The target was a GAF domain-containing protein from Liquorilactobacillus.

Target sequence: MGENNLLLKQLRSLTQGETNLTANLANISAFLYDQLPDLSWSGFYLFDSAEQMLILGPFQGKPACTRIGIGKGVCGQAFQTKQTLIVENVHLFPGHIACDTATNAEIVVPLISSQGASIGVLDLDSRKFGRFKAKDQQFFEQVAQIVENCWN

Starting nanobody, numbered sequentially along the chain: QVQLQESGGGLVQAGGSLRLSCAASGYTSSPELTGWYRQAPGKEREFVAAIWSDGSTNYADSVKGRFTISRDNAKNTVYLQMNSLKPEDTAVYYCAALLGRGGVLRLYWGQGTQVTVSS

In silico complex, binder last:
Amino acid sequence: MGENNLLLKQLRSLTQGETNLTANLANISAFLYDQLPDLSWSGFYLFDSAEQMLILGPFQGKPACTRIGIGKGVCGQAFQTKQTLIVENVHLFPGHIACDTATNAEIVVPLISSQGASIGVLDLDSRKFGRFKAKDQQFFEQVAQIVENCWN
Amino acid sequence: QVQLQESGGGLVQAGGSLRLSCAASGYTSSPELTGWYRQAPGKEREFVAAIWSDGSTNYADSVKGRFTISRDNAKNTVYLQMNSLKPEDTAVYYCAALLGRGGVLRLYWGQGTQVTVSS
């Protein structure tokens, strides 16, 4: 927990004073990818109300799906239910969208505005089965709050 | 504590039928999905069938047309009707449910029930 607290302080400093959402999401994606072990992808999907879809935002890792339907896959389910979703083995998740066939584990954290509107999701992938645990849930939910604070 | 209990497994001759039941307890909200999985000796666990909260269903290609998943909300139970069974269907069958607990959705697993299909 002490290492996680340091990482959160660094993320807050990284985003302090920057008002452009895209720049902040790009830096947050890069910071997580660089600083955390065993991530194969780190990034965002943002809700587009006109299309009613999640659209690929800033990320680090291999190219990914550009659009995800609401309620589809891990990202779509986390978005629709407004709950963090931890998948220890994506190959056992019905309807998993395999943008990278080497992904084995995933955590998706919904991003919610202060008024309760769904903004999108924070998505982390790993090639290590079971990579994401309860302490990762706590950490990434705190990262999501930093992201939500960058939202106007 | 979330508990999923499978029942209905056993020995059956090829061409026969079995109905598996998955009874759930220890949670306060309906699952986002409930599914059946199977694992044959020396093989990885594989998806068989799922039913989502909106009633839609998914099936593995190997069981389409032979297996039917259904749900009884009053009994909090999900069924797998397995018809036209083949020796290849021999496996331990596991029930799993996608449930929210402590603010996170996860798959919770049952203990498994053995299905053996003799030729």
């Amino acid at each position: 927990m002490g290492e996680n607290n340091l990482l959160l302080k660094q993320l807050r400093s990284l985003t302090q004073g920057e008002t452009n959402l895209t720049a902040n999401l790009a830096n947050i994606s890069a910071f997580l990818y660089d600083q955390l072990p065993d991530l194969s992808w780190s990034g965002f999907y943002l809700f587009d109300s006109a299309e009613q879809m999640l659209i690929l935002g800033p990320f680090q890792g291999k190219p990914a799906c550009t659009r995800i339907g609401i309620g589809k896959g891990v990202c779509g389910q986390a978005f629709q239910t407004k709950q963090t979703l931890i998948v220890e083995n994506v190959h056992l998740f019905p309807g998993h969208i395999a943008c990278d066939t080497a992904t084995n584990a995933e955590i998706v954290v919904p991003l919610i505005s202060s008024q309760g509107a769904s903004i999108g999701v924070l998505d982390l992938d790993s090639r290590k089965f079971g990579r994401f645990k309860a302490k990762d849930q706590q950490f990434f939910e705190q990262v999501a709050q930093i992201v939500e604070n960058c939202w106007n | 504590q979330v508990q999923l209990q499978e029942s209905g497994g056993g020995l059956v001759q090829a061409g026969g039928s079995l109905r598996l039941s998955c009874a759930a307890s220890g949670y306060t909200s309906s699952p986002e999905l409930t599914g059946w999985y199977r694992q044959a000796p020396g093989k990885e666990r594989e998806f068989v069938a799922a039913i989502w909260s909106d009633g839609s269903t998914n099936y593995a290609d190997s069981v389409k047309g032979r297996f039917t998943i259904s749900r009884d909300n009053a009994k909090n139970t999900v069924y797998l009707q397995m018809n036209s069974l083949k020796p290849e269907d021999t496996a331990v069958y596991y029930c799993a449910a996608l449930l929210g607990r402590g603010g996170v959705l996860r798959l919770y697993w049952g203990q498994g029930t053995q299905v053996t299909v003799s030729s």

All structures and binding outcomes here were computed, with no experimental measurement behind them.

## Trial 1: G103L

The sequence containing G103L was predicted to bind the target far more loosely than the starting design. In the binder's CDR3, Gly103 had only grazed the target's Gln83, Thr84, Gln137 and Glu141, yet with leucine there the binder could not be placed reliably. Glycine has no side chain and allows unusual backbone angles, and the loop may have depended on either property.

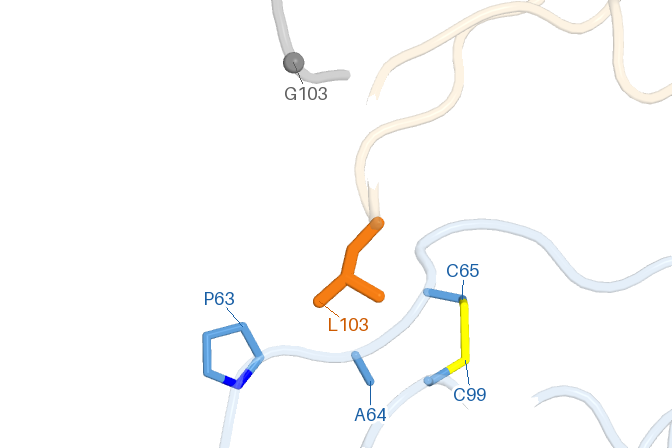
G103L, with the old binder laid onto the new pose, the old residue in gray, the new side chain in orange, and target Pro63, Ala64, Cys65 and Cys99 in blue. Only one of the repeated predictions is pictured each time, with dashes for its possible hydrogen bonds; the text goes by what most predictions agree on, which may be fewer bonds.

## Trial 2: L98Y

L98Y, applied to the starting design, yielded a binder of about the same predicted strength. Tyrosine at this CDR3 position lay against the target's Leu85 and Phe93, as leucine had, and the binder's Asn58 gained a contact with target Pro94. The hydrophobic patch seemed to accept the ring without rewarding it, and Leu98 stayed.

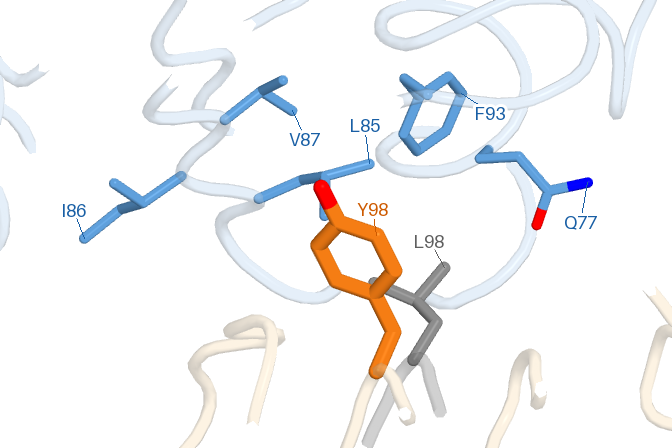
L98Y, shown with target Gln77, Leu85, Ile86, Val87 and Phe93.

## Trial 3: E32H

In the model, E32H appeared to leave the binder no better or worse at binding the target. Glutamate and histidine at this CDR1 position both rested on Thr81, in a target helix. That neutral partner probably had little use for the negative charge, and the starting design remained the best design so far.

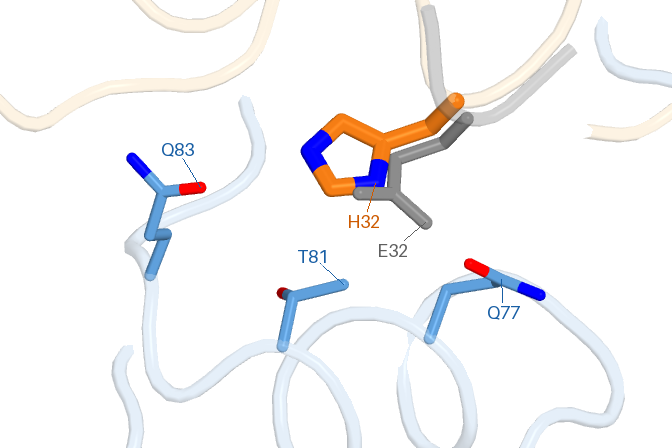
E32H, shown with target Gln77, Thr81 and Gln83.

## Trial 4: G103S

The sequence containing G103S bound the target far more loosely in the prediction. Glycine's glancing contacts with target Gln83, Thr84, Gln137 and Glu141 again gave way to an uncertain complex. Serine is small and polar, so leucine's bulk and hydrophobicity were unlikely to be the whole problem in trial 1.

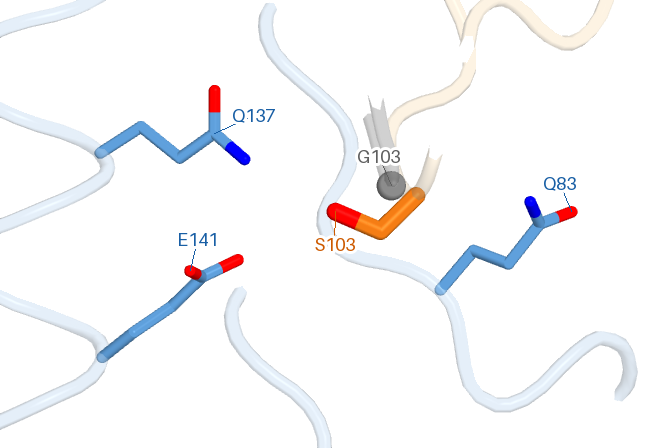
G103S, shown with target Gln83, Gln137 and Glu141.

## Trial 5: G100S

Applying G100S yielded a binder predicted to hold the target more tightly. Gly100 in CDR3 had scarcely reached Gln83 in a target loop, whereas serine formed a hydrogen bond with it. A small hydroxyl side chain suits a polar neighbor such as glutamine, and the new bond plausibly explained the gain. This variant became the best design so far.

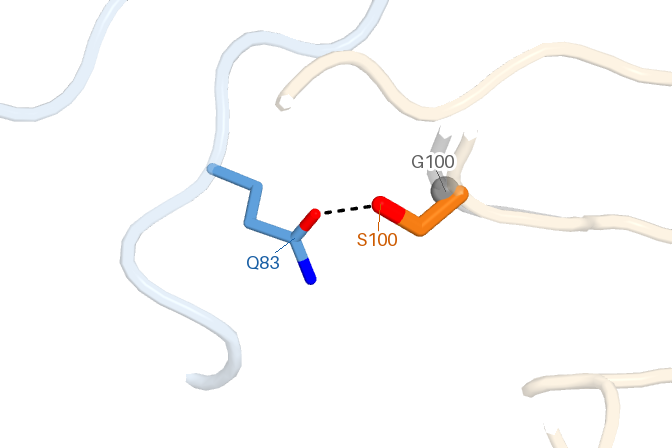
G100S, shown with target Gln83.

## Trial 6: L105M

As modelled, L105M left binding about level with that of the G100S design. The binder's Leu105, in CDR3, sat against target Thr81, Gln83 and Leu85, while its backbone formed hydrogen bonds with the backbone of target Thr84 and Ile86. Methionine preserved all of this, suggesting that a hydrophobic side chain of similar size could do the same job. Leucine was retained.

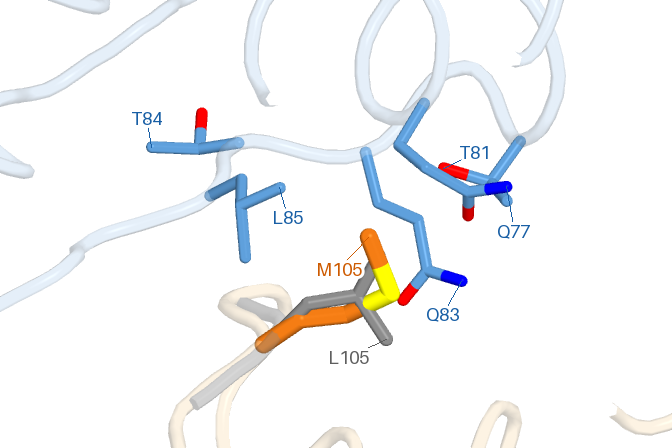
L105M, shown with target Gln77, Thr81, Gln83, Thr84 and Leu85.

## Trial 7: V104W

The sequence containing V104W was computed to bind more loosely than the best design so far. Tryptophan in CDR3 kept valine's contacts with target Thr84, Ile86 and Gln137 and also reached Ala134, while the binder's framework Arg45 picked up target Leu92. The added contacts did not help, perhaps because the large indole fitted awkwardly between the target's strand and helix.

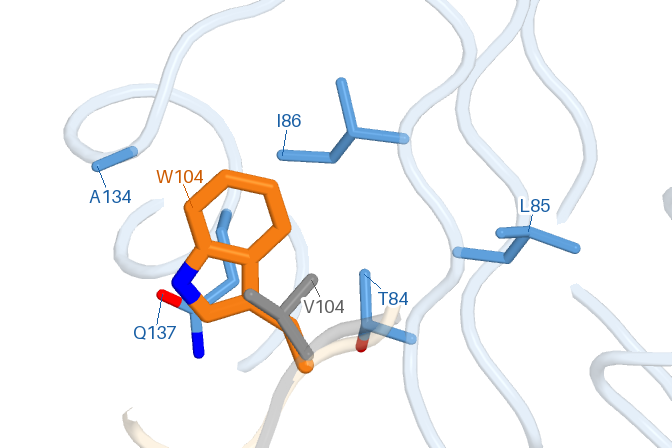
V104W, shown with target Thr84, Leu85, Ile86, Ala134 and Gln137.

## Trial 8: L107I

L107I, applied to the G100S design, yielded a far looser binder in the prediction. Leu107 in CDR3 had only brushed target Leu92. Isoleucine settled against target Phe93, but the binder's Ala50 lost its contact with target Pro94. Branching close to the backbone may have shifted the loop, though the contacts alone did not explain so large a drop.

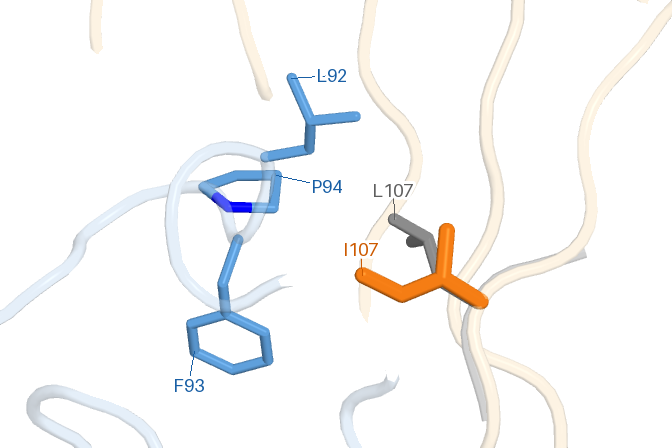
L107I, shown with target Leu92, Phe93 and Pro94.

## Trial 9: G103P

In the model, G103P appeared to leave the binder far worse at binding the target. Glycine had lightly touched target Gln83, Thr84 and Gln137, and the proline variant had no dependable binding arrangement. With three very different replacements all faring badly, the likeliest reading was that the loop needed glycine's backbone freedom or minimal size.

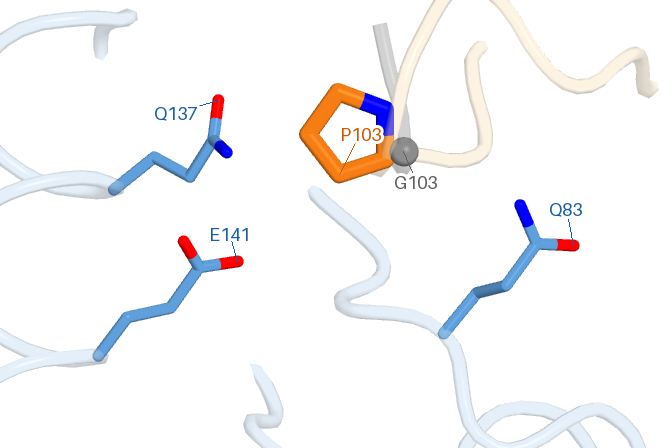
G103P, shown with target Gln83, Gln137 and Glu141.

## Trial 10: W52I

The sequence containing W52I was predicted to bind much more loosely than the best design so far. Trp52 in CDR2 had spanned the target's helical Gln77 and loop residue Pro94, and with isoleucine the binder's position became uncertain. Aromatic faces stack well against proline rings, and a shorter aliphatic side chain probably could not replace that broad surface.

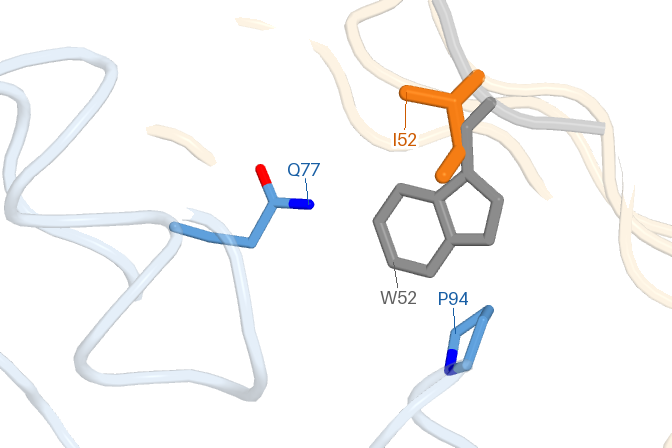
W52I, shown with target Gln77 and Pro94.

## Trial 11: L98M

Introducing L98M yielded a binder with weaker predicted affinity. In the best design so far, Leu98 leaned on target Phe93, and methionine reached both Phe93 and Leu85, so the contacts did not account for the loss. Methionine is more flexible than leucine or the tolerated tyrosine and may have cost more to hold in place.

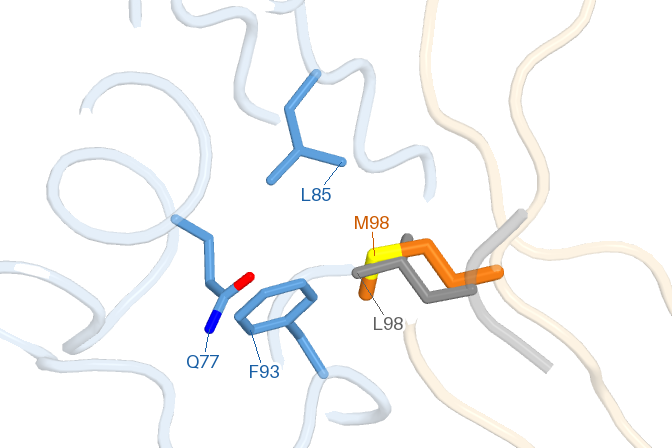
L98M, shown with target Gln77, Leu85 and Phe93.

## Trial 12: L105G

As modelled, L105G left the binder far worse at binding the target. It removed the side chain that had covered target Thr81, Gln83 and Leu85, and no trustworthy complex emerged. Since methionine had been tolerated, the loss of hydrophobic bulk was a likely cause, possibly along with extra flexibility where the backbone had paired with target Thr84 and Ile86.

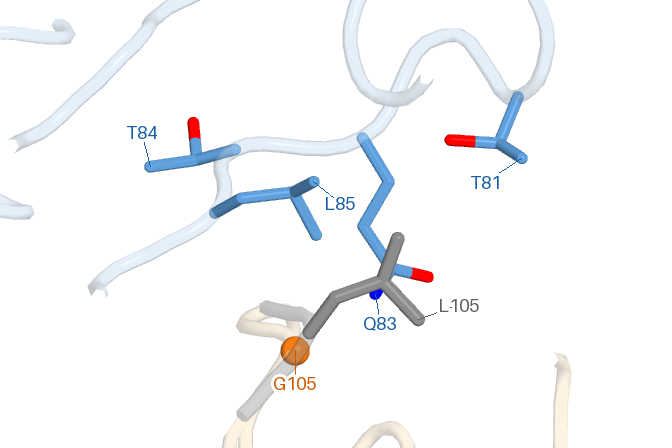
L105G, shown with target Thr81, Gln83, Thr84 and Leu85.

## Trial 13: V104A

The sequence containing V104A was predicted to bind the target more tightly. Alanine kept valine's contacts with target Thr84, Ile86 and Gln137, and the binder's Arg45 met target Leu92. That extra contact had also appeared with the unfavorable tryptophan, so an easier fit for a small side chain was the more consistent explanation. V104A joined G100S in the best design so far.

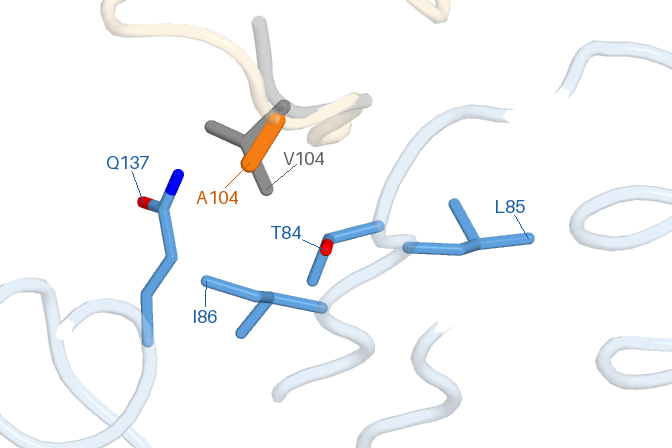
V104A, shown with target Thr84, Leu85, Ile86 and Gln137.

## Trial 14: R106E

R106E, applied to this new design, yielded a looser binder in the model. Both side chains at this CDR3 position lay against target Ile86, so packing offered no explanation. Arg106 had formed a salt bridge with target Glu88 in the starting complex, although not in the best design so far. A glutamate near that acidic residue may have been repelled.

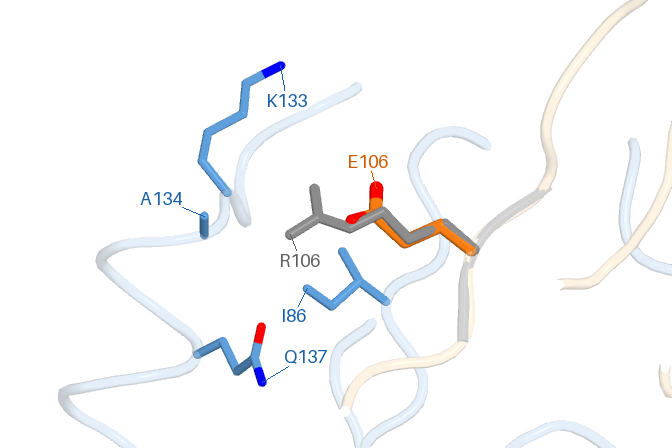
R106E, shown with target Ile86, Lys133, Ala134 and Gln137.

## Trial 15: L105G

In the model, L105G, now made alongside Ala104, appeared to leave the binder far worse at binding the target. The backbone hydrogen bonds to target Thr84 and Ile86 survived, but the packing against Thr81, Gln83 and Leu85 vanished, and the binder's Leu98 lost touch with target Phe93. This suggested that backbone pairing could not make up for the missing side chain.

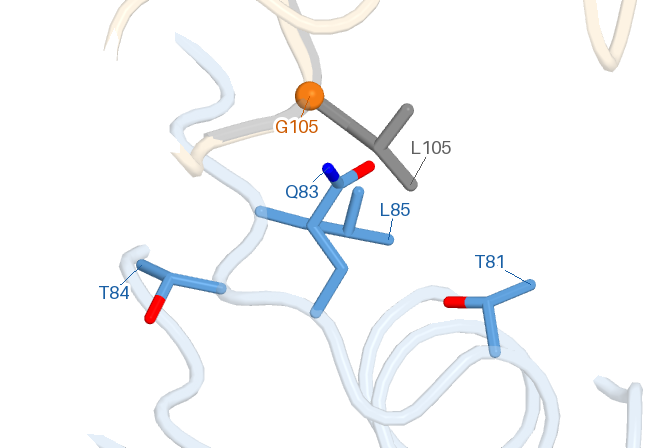
L105G, shown with target Thr81, Gln83, Thr84 and Leu85.

## Trial 16: L107F

The sequence containing L107F was computed to bind more tightly and was carried forward. Where leucine had only skimmed target Leu92, phenylalanine packed against target Phe93. Elsewhere the binder's Asn58 gained target Pro94, while its Arg45 and Leu98 lost target Leu92 and Phe93, respectively. Isoleucine had also reached Phe93 and fared badly, so the benefit probably lay in the ring's shape or its aromatic pairing.

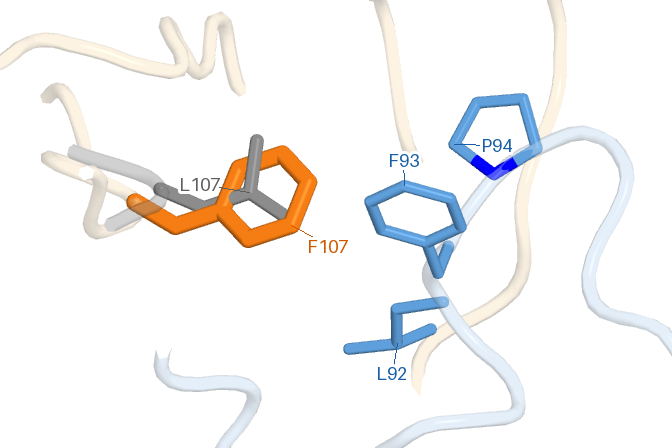
L107F, shown with target Leu92, Phe93 and Pro94.

## The best design and what the predictions favored

The best design overall carried G100S, V104A and L107F. It was predicted to bind far more tightly than the starting design, and its interface was modelled with confidence.

Final sequence: QVQLQESGGGLVQAGGSLRLSCAASGYTSSPELTGWYRQAPGKEREFVAAIWSDGSTNYADSVKGRFTISRDNAKNTVYLQMNSLKPEDTAVYYCAALLSRGGALRFYWGQGTQVTVSS

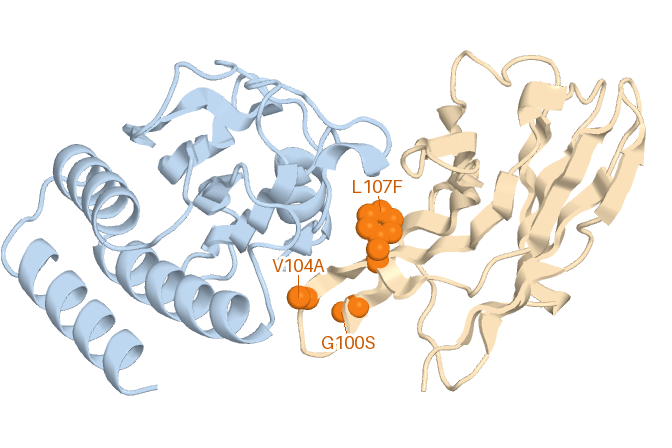
The whole final complex, with the target in pale blue, the binder in pale orange and the side chains that differ from the start as orange spheres.

The predictions favored a binder that engaged two neighboring parts of the target. Along the target's Thr81 to Glu88 stretch, CDR3 paired backbone to backbone through position 105, which also needed a substantial hydrophobic side chain such as leucine or methionine. Around it, the preferred binder residues were a hydrogen-bonding serine at 100, glycine at 103, a small alanine at 104 and arginine at 106, which again formed a salt bridge with target Glu88 in the final complex. The backbone of the binder's Gly102 added a hydrogen bond to target Gln137.

At the target's Leu92 to Pro94 loop, the predictions favored aromatic side chains, with the binder's Trp52 against Phe93 and Pro94 and its Phe107 against Phe93. The framework residues Tyr37, Phe47 and Trp109 also met this loop, though they were never varied. Nearby, binder position 98 accepted leucine or tyrosine, and position 32 accepted glutamate or histidine.

The changes most strongly disfavored in the binder were replacing Gly103, stripping the side chain from 105, and placing isoleucine at 52 or 107. Tryptophan at 104, glutamate at 106 and methionine at 98 also weakened predicted binding, even though each kept or added contacts.